User: A leucine at the end of a helix stands out in the site on this target, a hydrogenase maturation protease from unclassified Actinomycetota, or possibly one domain of it.

The target sequence is: MGDAVVVIGVGNPDRGDDGVGPEVLARLAGRVPGGVRLMRLAGADPAEIMEAWSGSAGAILVDATVSGVAPGTITRFDAVAGPLPAGVRLASTHVLGAETAVEMARALGRLPGRLVVYGVEGESFTAGSGLSPVVAAALPAAAERILEEVRGA

The starting minibinder is: MSSEAARAFFEYILVIMLEIIDLVRRMRRGGGEDDEEDRRELESLIRELESALEYLENSRTERETRPSKRRLIRLAREFLEKVRRSQ

Backbone model:
Amino acid sequence: MGDAVVVIGVGNPDRGDDGVGPEVLARLAGRVPGGVRLMRLAGADPAEIMEAWSGSAGAILVDATVSGVAPGTITRFDAVAGPLPAGVRLASTHVLGAETAVEMARALGRLPGRLVVYGVEGESFTAGSGLSPVVAAALPAAAERILEEVRGA
Amino acid sequence: MSSEAARAFFEYILVIMLEIIDLVRRMRRGGGEDDEEDRRELESLIRELESALEYLENSRTERETRPSKRRLIRLAREFLEKVRRSQ
């Protein structure tokens, strides 16, 4: 049986709160059920991100967000239902990032059956720093919400 | 081309594709007053994308960027085929 769900952590751990994706995946390691795959993608292009979820029934993207809400806020977006709301950006999205991958896949009819984005609102993206304290404090809750989602799948 | 130049060019191609997506969505909602202008703009963007892809296919790129180049070309050509079928 192929993978039911892939959890993709996007972002660069060397750019402050852009490390949310990888850090949440680190907290999931060893705790996800069989059939769930964990992938870290730093600097990945949209085609590579689309390949990462190919063959899976569903995908969860984990990234920092920039939207103006309080740092550390965890938000779940159903990306199959529609684009992210205006004013919400994924922090790892340069033009080549995850938002572009989602929109290209939508245009091509290549979205997985379920595609969820878990965002943790970032505070600082300073190169060479670790996660800000408020964002780091949010990661256990983010990991638990994702675990509940993949265990209920 | 250098890896940095190649990445900038990949971004240029992706931006054109996103512009086409936005334009097609606007045209489908019956954006009305400028239908002929929208069609001309779409044709222009398609030609621009085709030209950019031809240039990239004929460009030498460093070994480490070749997988990304191949993935982008495949994606963009699939995208063009889908857009053309919807015309």

How do they meet?

Model: All structures and outcomes here are model predictions, plausible but not verified by measurement. That leucine, target L108, forms a greasy patch with M50, M104 and A107. Nearby lie the target's acidic D45, E48 and E51, its basic R110, and a loop carrying V95 and L96. The binder meets these with helices 1 and 3.

User: The first trial is F79L, in helix 3, where the phenylalanine rests against target L108. Is it enhancing, neutral or detrimental for affinity?

Model: Strongly enhancing, the model predicts. The leucine keeps that contact, and binder L75 now reaches target M104. Losing the bulky ring may let the helix settle closer. This becomes the running best.

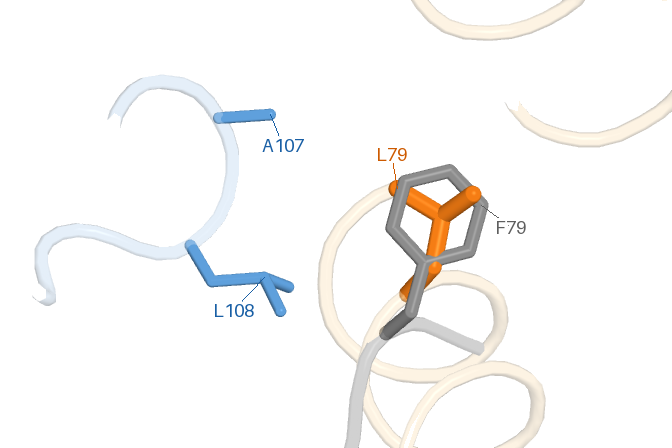
F79L near target A107 and L108, with the old side chain gray, the new one orange and target residues blue. Each close-up shows one of several predicted models, with close polar atoms joined by dashes; the text counts only contacts that most of the models share.

User: Would L79P, replacing that leucine against target L108, mature affinity?

Model: No, predicted affinity erodes sharply, and the binder has no reliable placement. Proline lacks a backbone hydrogen-bond donor and probably disrupts helix 3. Leucine stays.

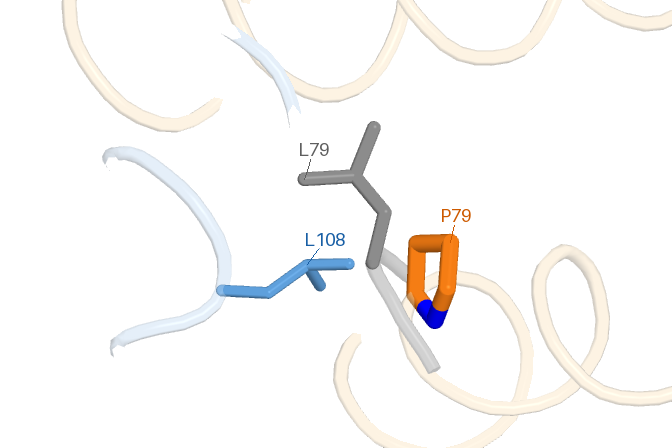
L79P beside target L108.

User: Binder R71 forms salt bridges with target D45 and E48 and lies against A47 and E51. How does R71H compare with the running best?

Model: It falls far short in the prediction, with no dependable docking. Histidine is shorter and mostly uncharged, so it probably cannot satisfy this acidic cluster.

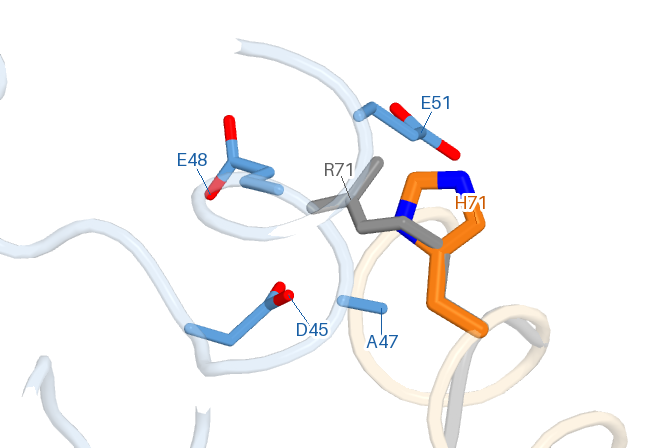
R71H laid onto the earlier pose, with target D45, A47, E48 and E51.

User: In helix 1, L18 contacts target T100 and M104. Binder R7 grazes target L96, and R74 grazes E51. Is R7N+L18F+R74V a weaker or stronger partner?

Model: Much weaker, it appears from the model. F18 retains only target T100, while N7 and V74 make no lasting contact. Binder R71 loses its salt bridges, although K69 picks up target D45. The ring may shift the binder, but no change is isolated.

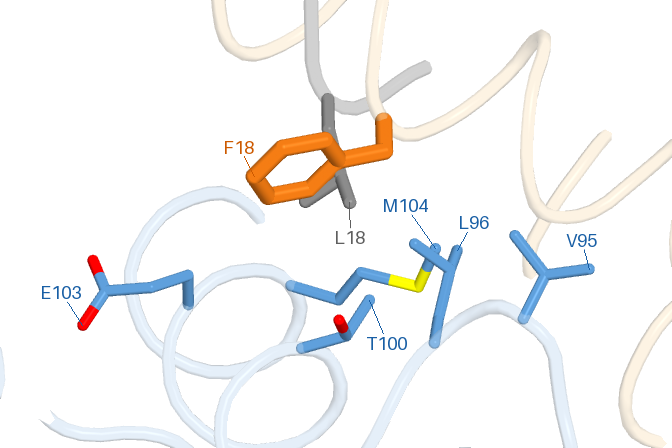
L18F among target V95, L96, T100, E103 and M104.

User: Take L18F+L79D+K82H. L18 touches target T100 and M104, L79 touches L108, and K82 touches A107 and L108. What is the effect on binding?

Model: Negative, and heavily so, by prediction. The model cannot place this binder with confidence. Pressing aspartate's charge against a leucine is probably costly, though the other changes may contribute.

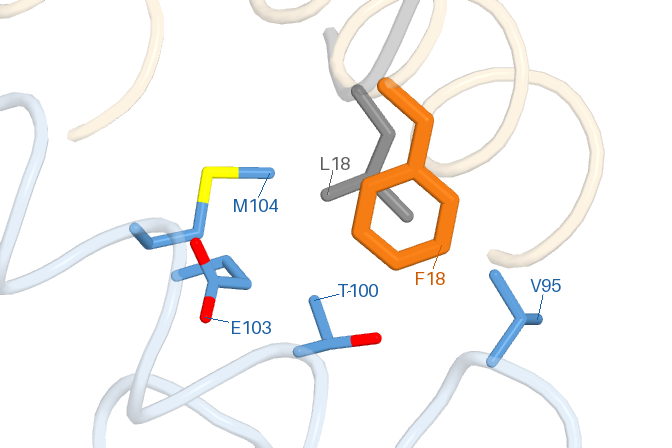
L18F laid onto the earlier pose, near target T100 and M104.

User: Binder E78 leans on target L108 and forms a salt bridge with R110. How would you classify L18M+E78K+L79V, which also alters the leucines facing target M104 and L108?

Model: Strongly detrimental to predicted affinity. M18 and V79 keep their predecessors' partners, but K78, still against target L108, puts a positive charge beside R110. Binder L75 also leaves L108, and S68 loses its hydrogen bond to target D45. Repulsion is a plausible cause, though it is not tested alone.

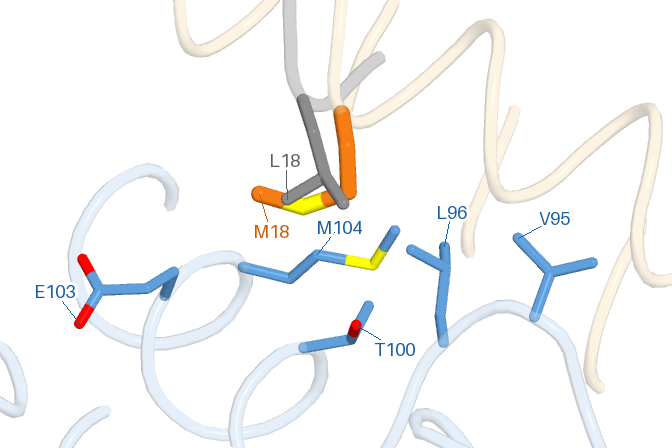
L18M with target V95, L96, T100, E103 and M104.

User: Binder R25 pairs with target E103 near R106, R71 bridges D45 and E48, and L75 sits against M50, M104 and L108. Does R25Q+R71H+L75Y mature affinity?

Model: No, computed affinity drops steeply. Q25 loses steady contact and H71 touches only target E51. Y75 hydrogen-bonds to E51 and reaches A47, M50, L108 and R110, but not M104. R71H is damaging alone, so the tyrosine cannot be judged separately.

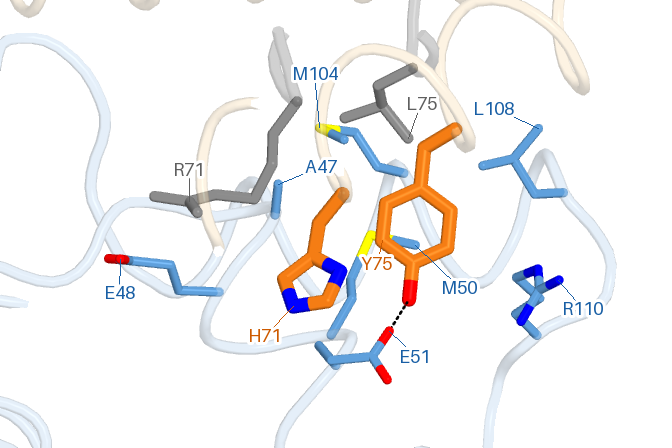
L75Y and R71H near target A47, E48, M50, E51, L108 and R110.

User: Binder F10, in helix 1, only brushes target L96. How does F10Y compare with the running best?

Model: It is predicted to fall short. The tyrosine hydrogen-bonds to target D45, and binder R71 gains a salt bridge with E51. However, binder S68 loses D45, L75 loses M104 and E78 loses L108. The new bond seems to come at the expense of helix 3's fit.

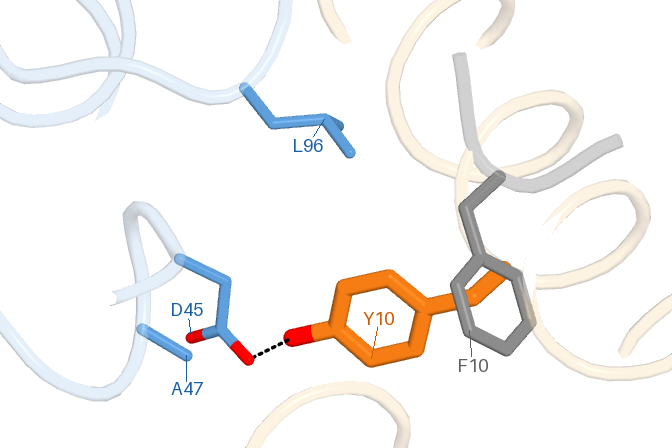
F10Y near target D45, A47 and L96.

User: Binder E11 lies along target V95 and L96, L18 meets T100 and M104, and R71 holds the acidic cluster. Is E11N+L18K+R71H weaker or stronger?

Model: Weaker, according to the model. N11 keeps only target L96, K18 only T100 and H71 only A47. Lost salt bridges and poorer cover of M104 probably both matter. The contacts do not explain why this suffers less than R71H alone.

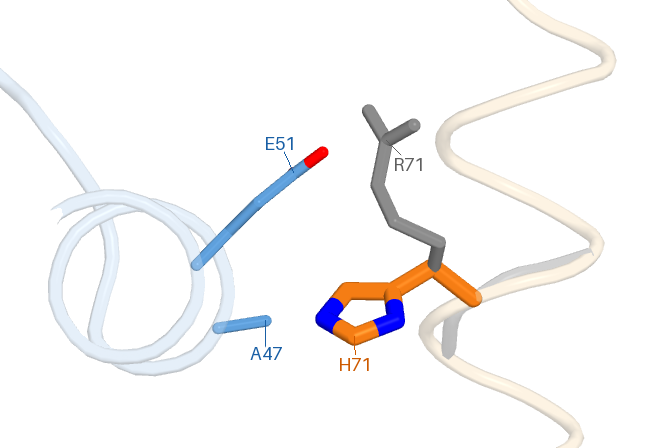
R71H near target A47 and E51, with the old binder laid onto the new pose.

User: In helix 1, L14 contacts target P46, V95 and L96. In helix 3, T65 and E81 have no regular partner. What does L14Y+T65V+E81R do to binding?

Model: The predicted effect is positive. Y14 keeps target P46 and L96, trades V95 for T100, and hydrogen-bonds to the backbone of A47, although binder L18 slips off M104. V65 and R81 stay clear of the target. The tyrosine, combining a broad ring with a polar tip, is the likeliest contributor, but it is not isolated. All three changes enter the running best.

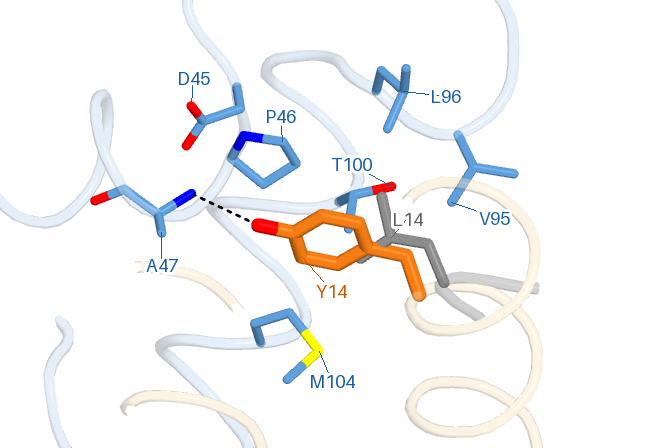
L14Y among target P46, A47, V95, L96 and T100.

User: Binder V15 touches target V95, L79 touches L108, and K82 touches A107 and L108. Is V15A+L79W+K82L enhancing, neutral or detrimental?

Model: Severely detrimental in the prediction. A15 and W79 keep their partners, but L82 misses target A107 and binder E78 comes off L108. Tryptophan may crowd this spot, consistent with leucine beating phenylalanine, though the blame could be shared.

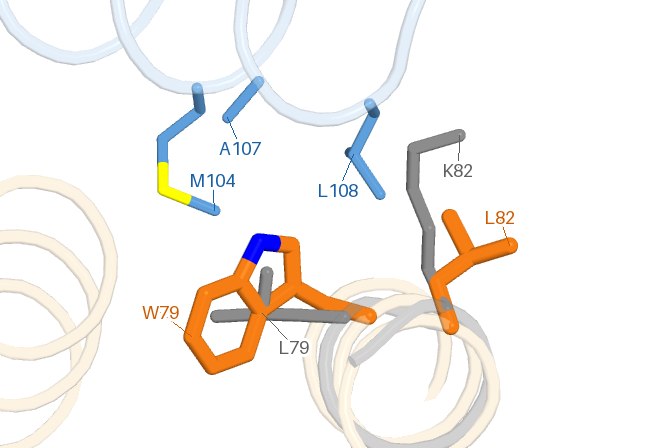
L79W and K82L beside target M104, A107 and L108.

User: Binder V15 meets target V95, M17 meets M104, and R85 has no steady partner. Would V15T+M17G+R85A count as affinity-maturing?

Model: Yes, modelled affinity improves. T15 only skims target V95, and G17 and A85 make no lasting contact, but binder L18 regains target M104. Removing the methionine may make room for it, even though glycine usually destabilizes helices. No single change can take the credit, and all three join the running best.

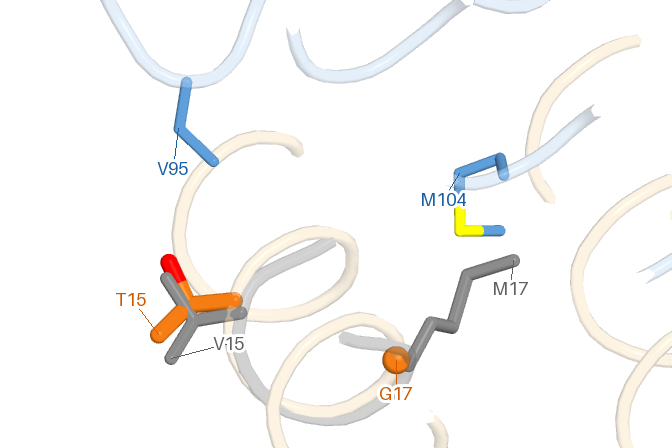
V15T and M17G near target V95 and M104.

User: How does E78W compare with the running best, whose glutamate lies on target L108 and pairs with R110?

Model: It is expected to fall far short, and no trustworthy complex emerges. Tryptophan removes the negative charge and adds bulk, either of which could hurt.

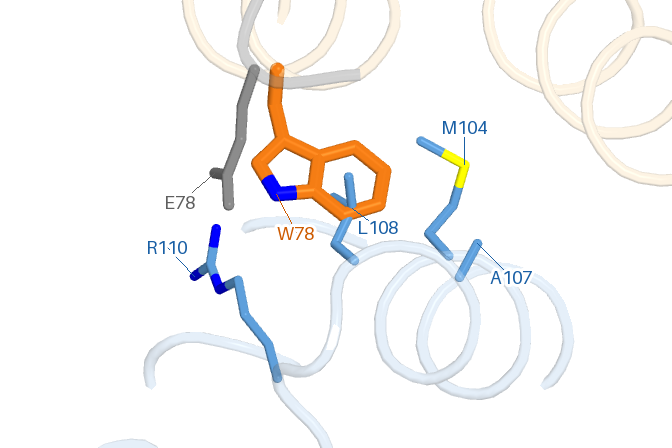
E78W laid onto the earlier pose, near target L108 and R110.

User: Binder E4, early in helix 1, has no stable contact with the target. Is E4A a weaker or stronger partner?

Model: Apparently neither, as modelled. The alanine is also away from the interface, which probably explains the indifference. The running best keeps E4.

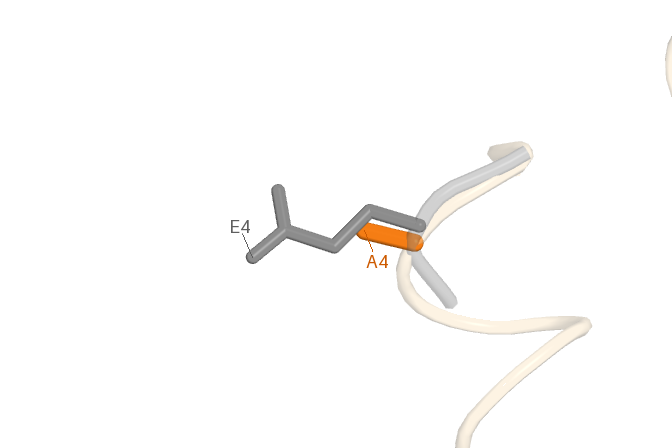
E4A, with no target residue close enough to draw.

User: Binder E11 touches target V95 and L96, R71 bridges D45 and E48, and L75 contacts A47, M50, M104 and L108. What is the effect of E11D+R71E+L75E?

Model: Very negative for predicted binding, with no credible docking. E71 would face the target's acids, and E75 would bury a charge in the greasy patch. Either could be enough, and D11's role is unknown.

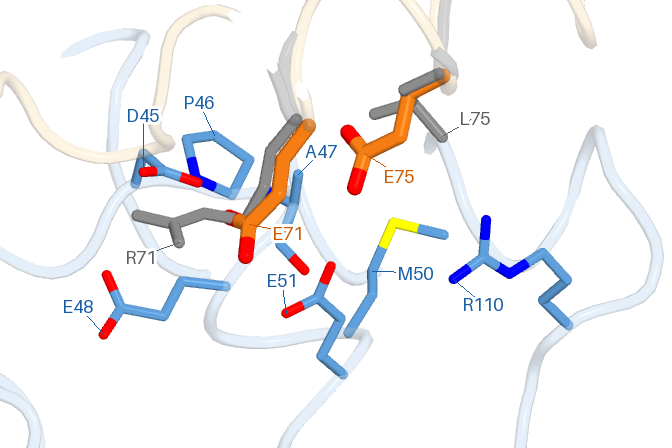
R71E and L75E laid onto the earlier pose, near target D45, E48, M50 and E51.

User: How would you classify L18Q alone, replacing the leucine against target T100 and M104?

Model: Detrimental, the model suggests. Glutamine only brushes target T100 and E103, while binder Y14 shifts from T100 to M104. A polar amide probably covers this surface less well than leucine.

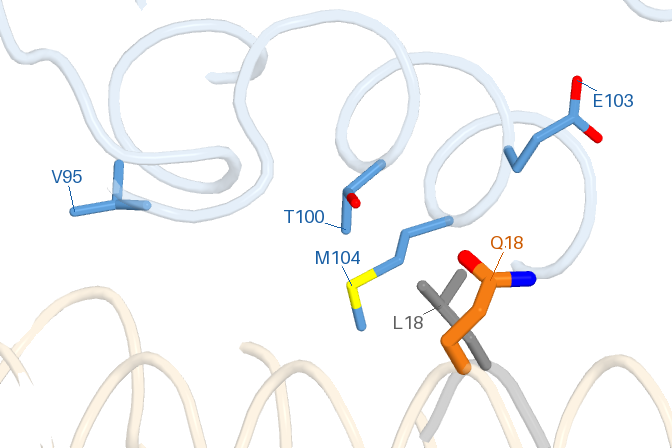
L18Q near target V95, T100, E103 and M104.

User: Binder L75 nestles among target A47, M50, M104 and L108. Does L75P mature affinity?

Model: No, expected affinity erodes badly, and the binder's position becomes uncertain. Proline probably both distorts helix 3 and leaves the patch unfilled.

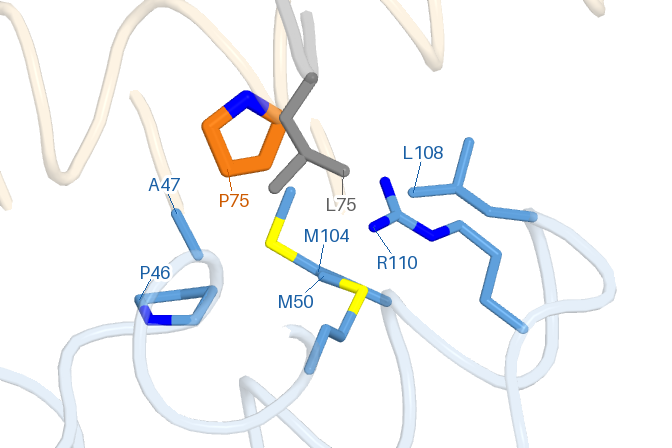
L75P near target A47, M50, M104 and L108.

User: How does E78I compare with the running best, with its glutamate against target L108 and R110?

Model: It falls far below in the prediction, without a convincing bound arrangement. Isoleucine is greasy and much smaller than tryptophan, so bulk alone is an unlikely explanation. Every replacement tried here removes the salt bridge, suggesting that the charge matters.

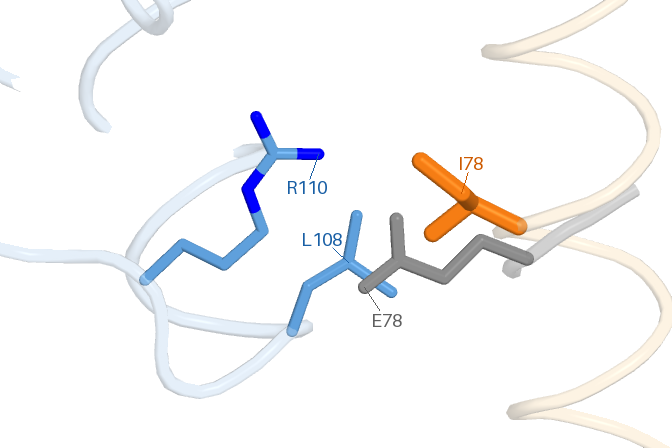
E78I laid onto the earlier pose, beside target L108 and R110.

User: Which design is best overall?

Model: The one carrying L14Y+V15T+M17G+T65V+F79L+E81R+R85A. It is predicted to bind far better than the start, with a confidently modelled interface.

Its sequence is: MSSEAARAFFEYIYTIGLEIIDLVRRMRRGGGEDDEEDRRELESLIRELESALEYLENSRTEREVRPSKRRLIRLARELLRKVRASQ

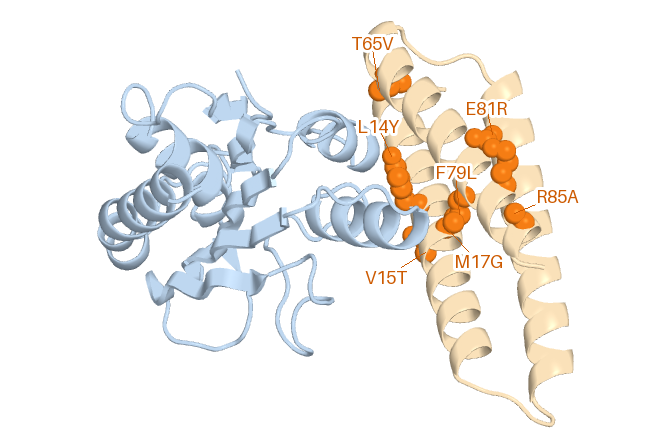
The final complex, with the target pale blue, the binder pale orange and side chains that differ from the start as orange spheres.

User: What does this target want from a binder?

Model: The predictions favor medium-sized hydrophobic side chains over the target's M104 and L108 patch: leucines at binder positions 18, 75 and 79, supported by I21 and the long stem of K82. They favor complementary charges on either side, with binder R71 facing target D45 and E48, and binder E78 facing target R110. Binder S68 adds a hydrogen bond to target D45, and R74 a salt bridge to E51.

Near the target's V95 and L96 loop, the best design keeps E11 and uses Y14, which also reaches the backbone of target A47, though that tyrosine's benefit is only seen alongside other changes.

The predictions disfavor proline in the contact stretch of helix 3, large rings at 79, polar or charged replacements for the leucines, and loss of the charge at 71 or 78. They also caution against a new hydrogen bond that displaces existing contacts.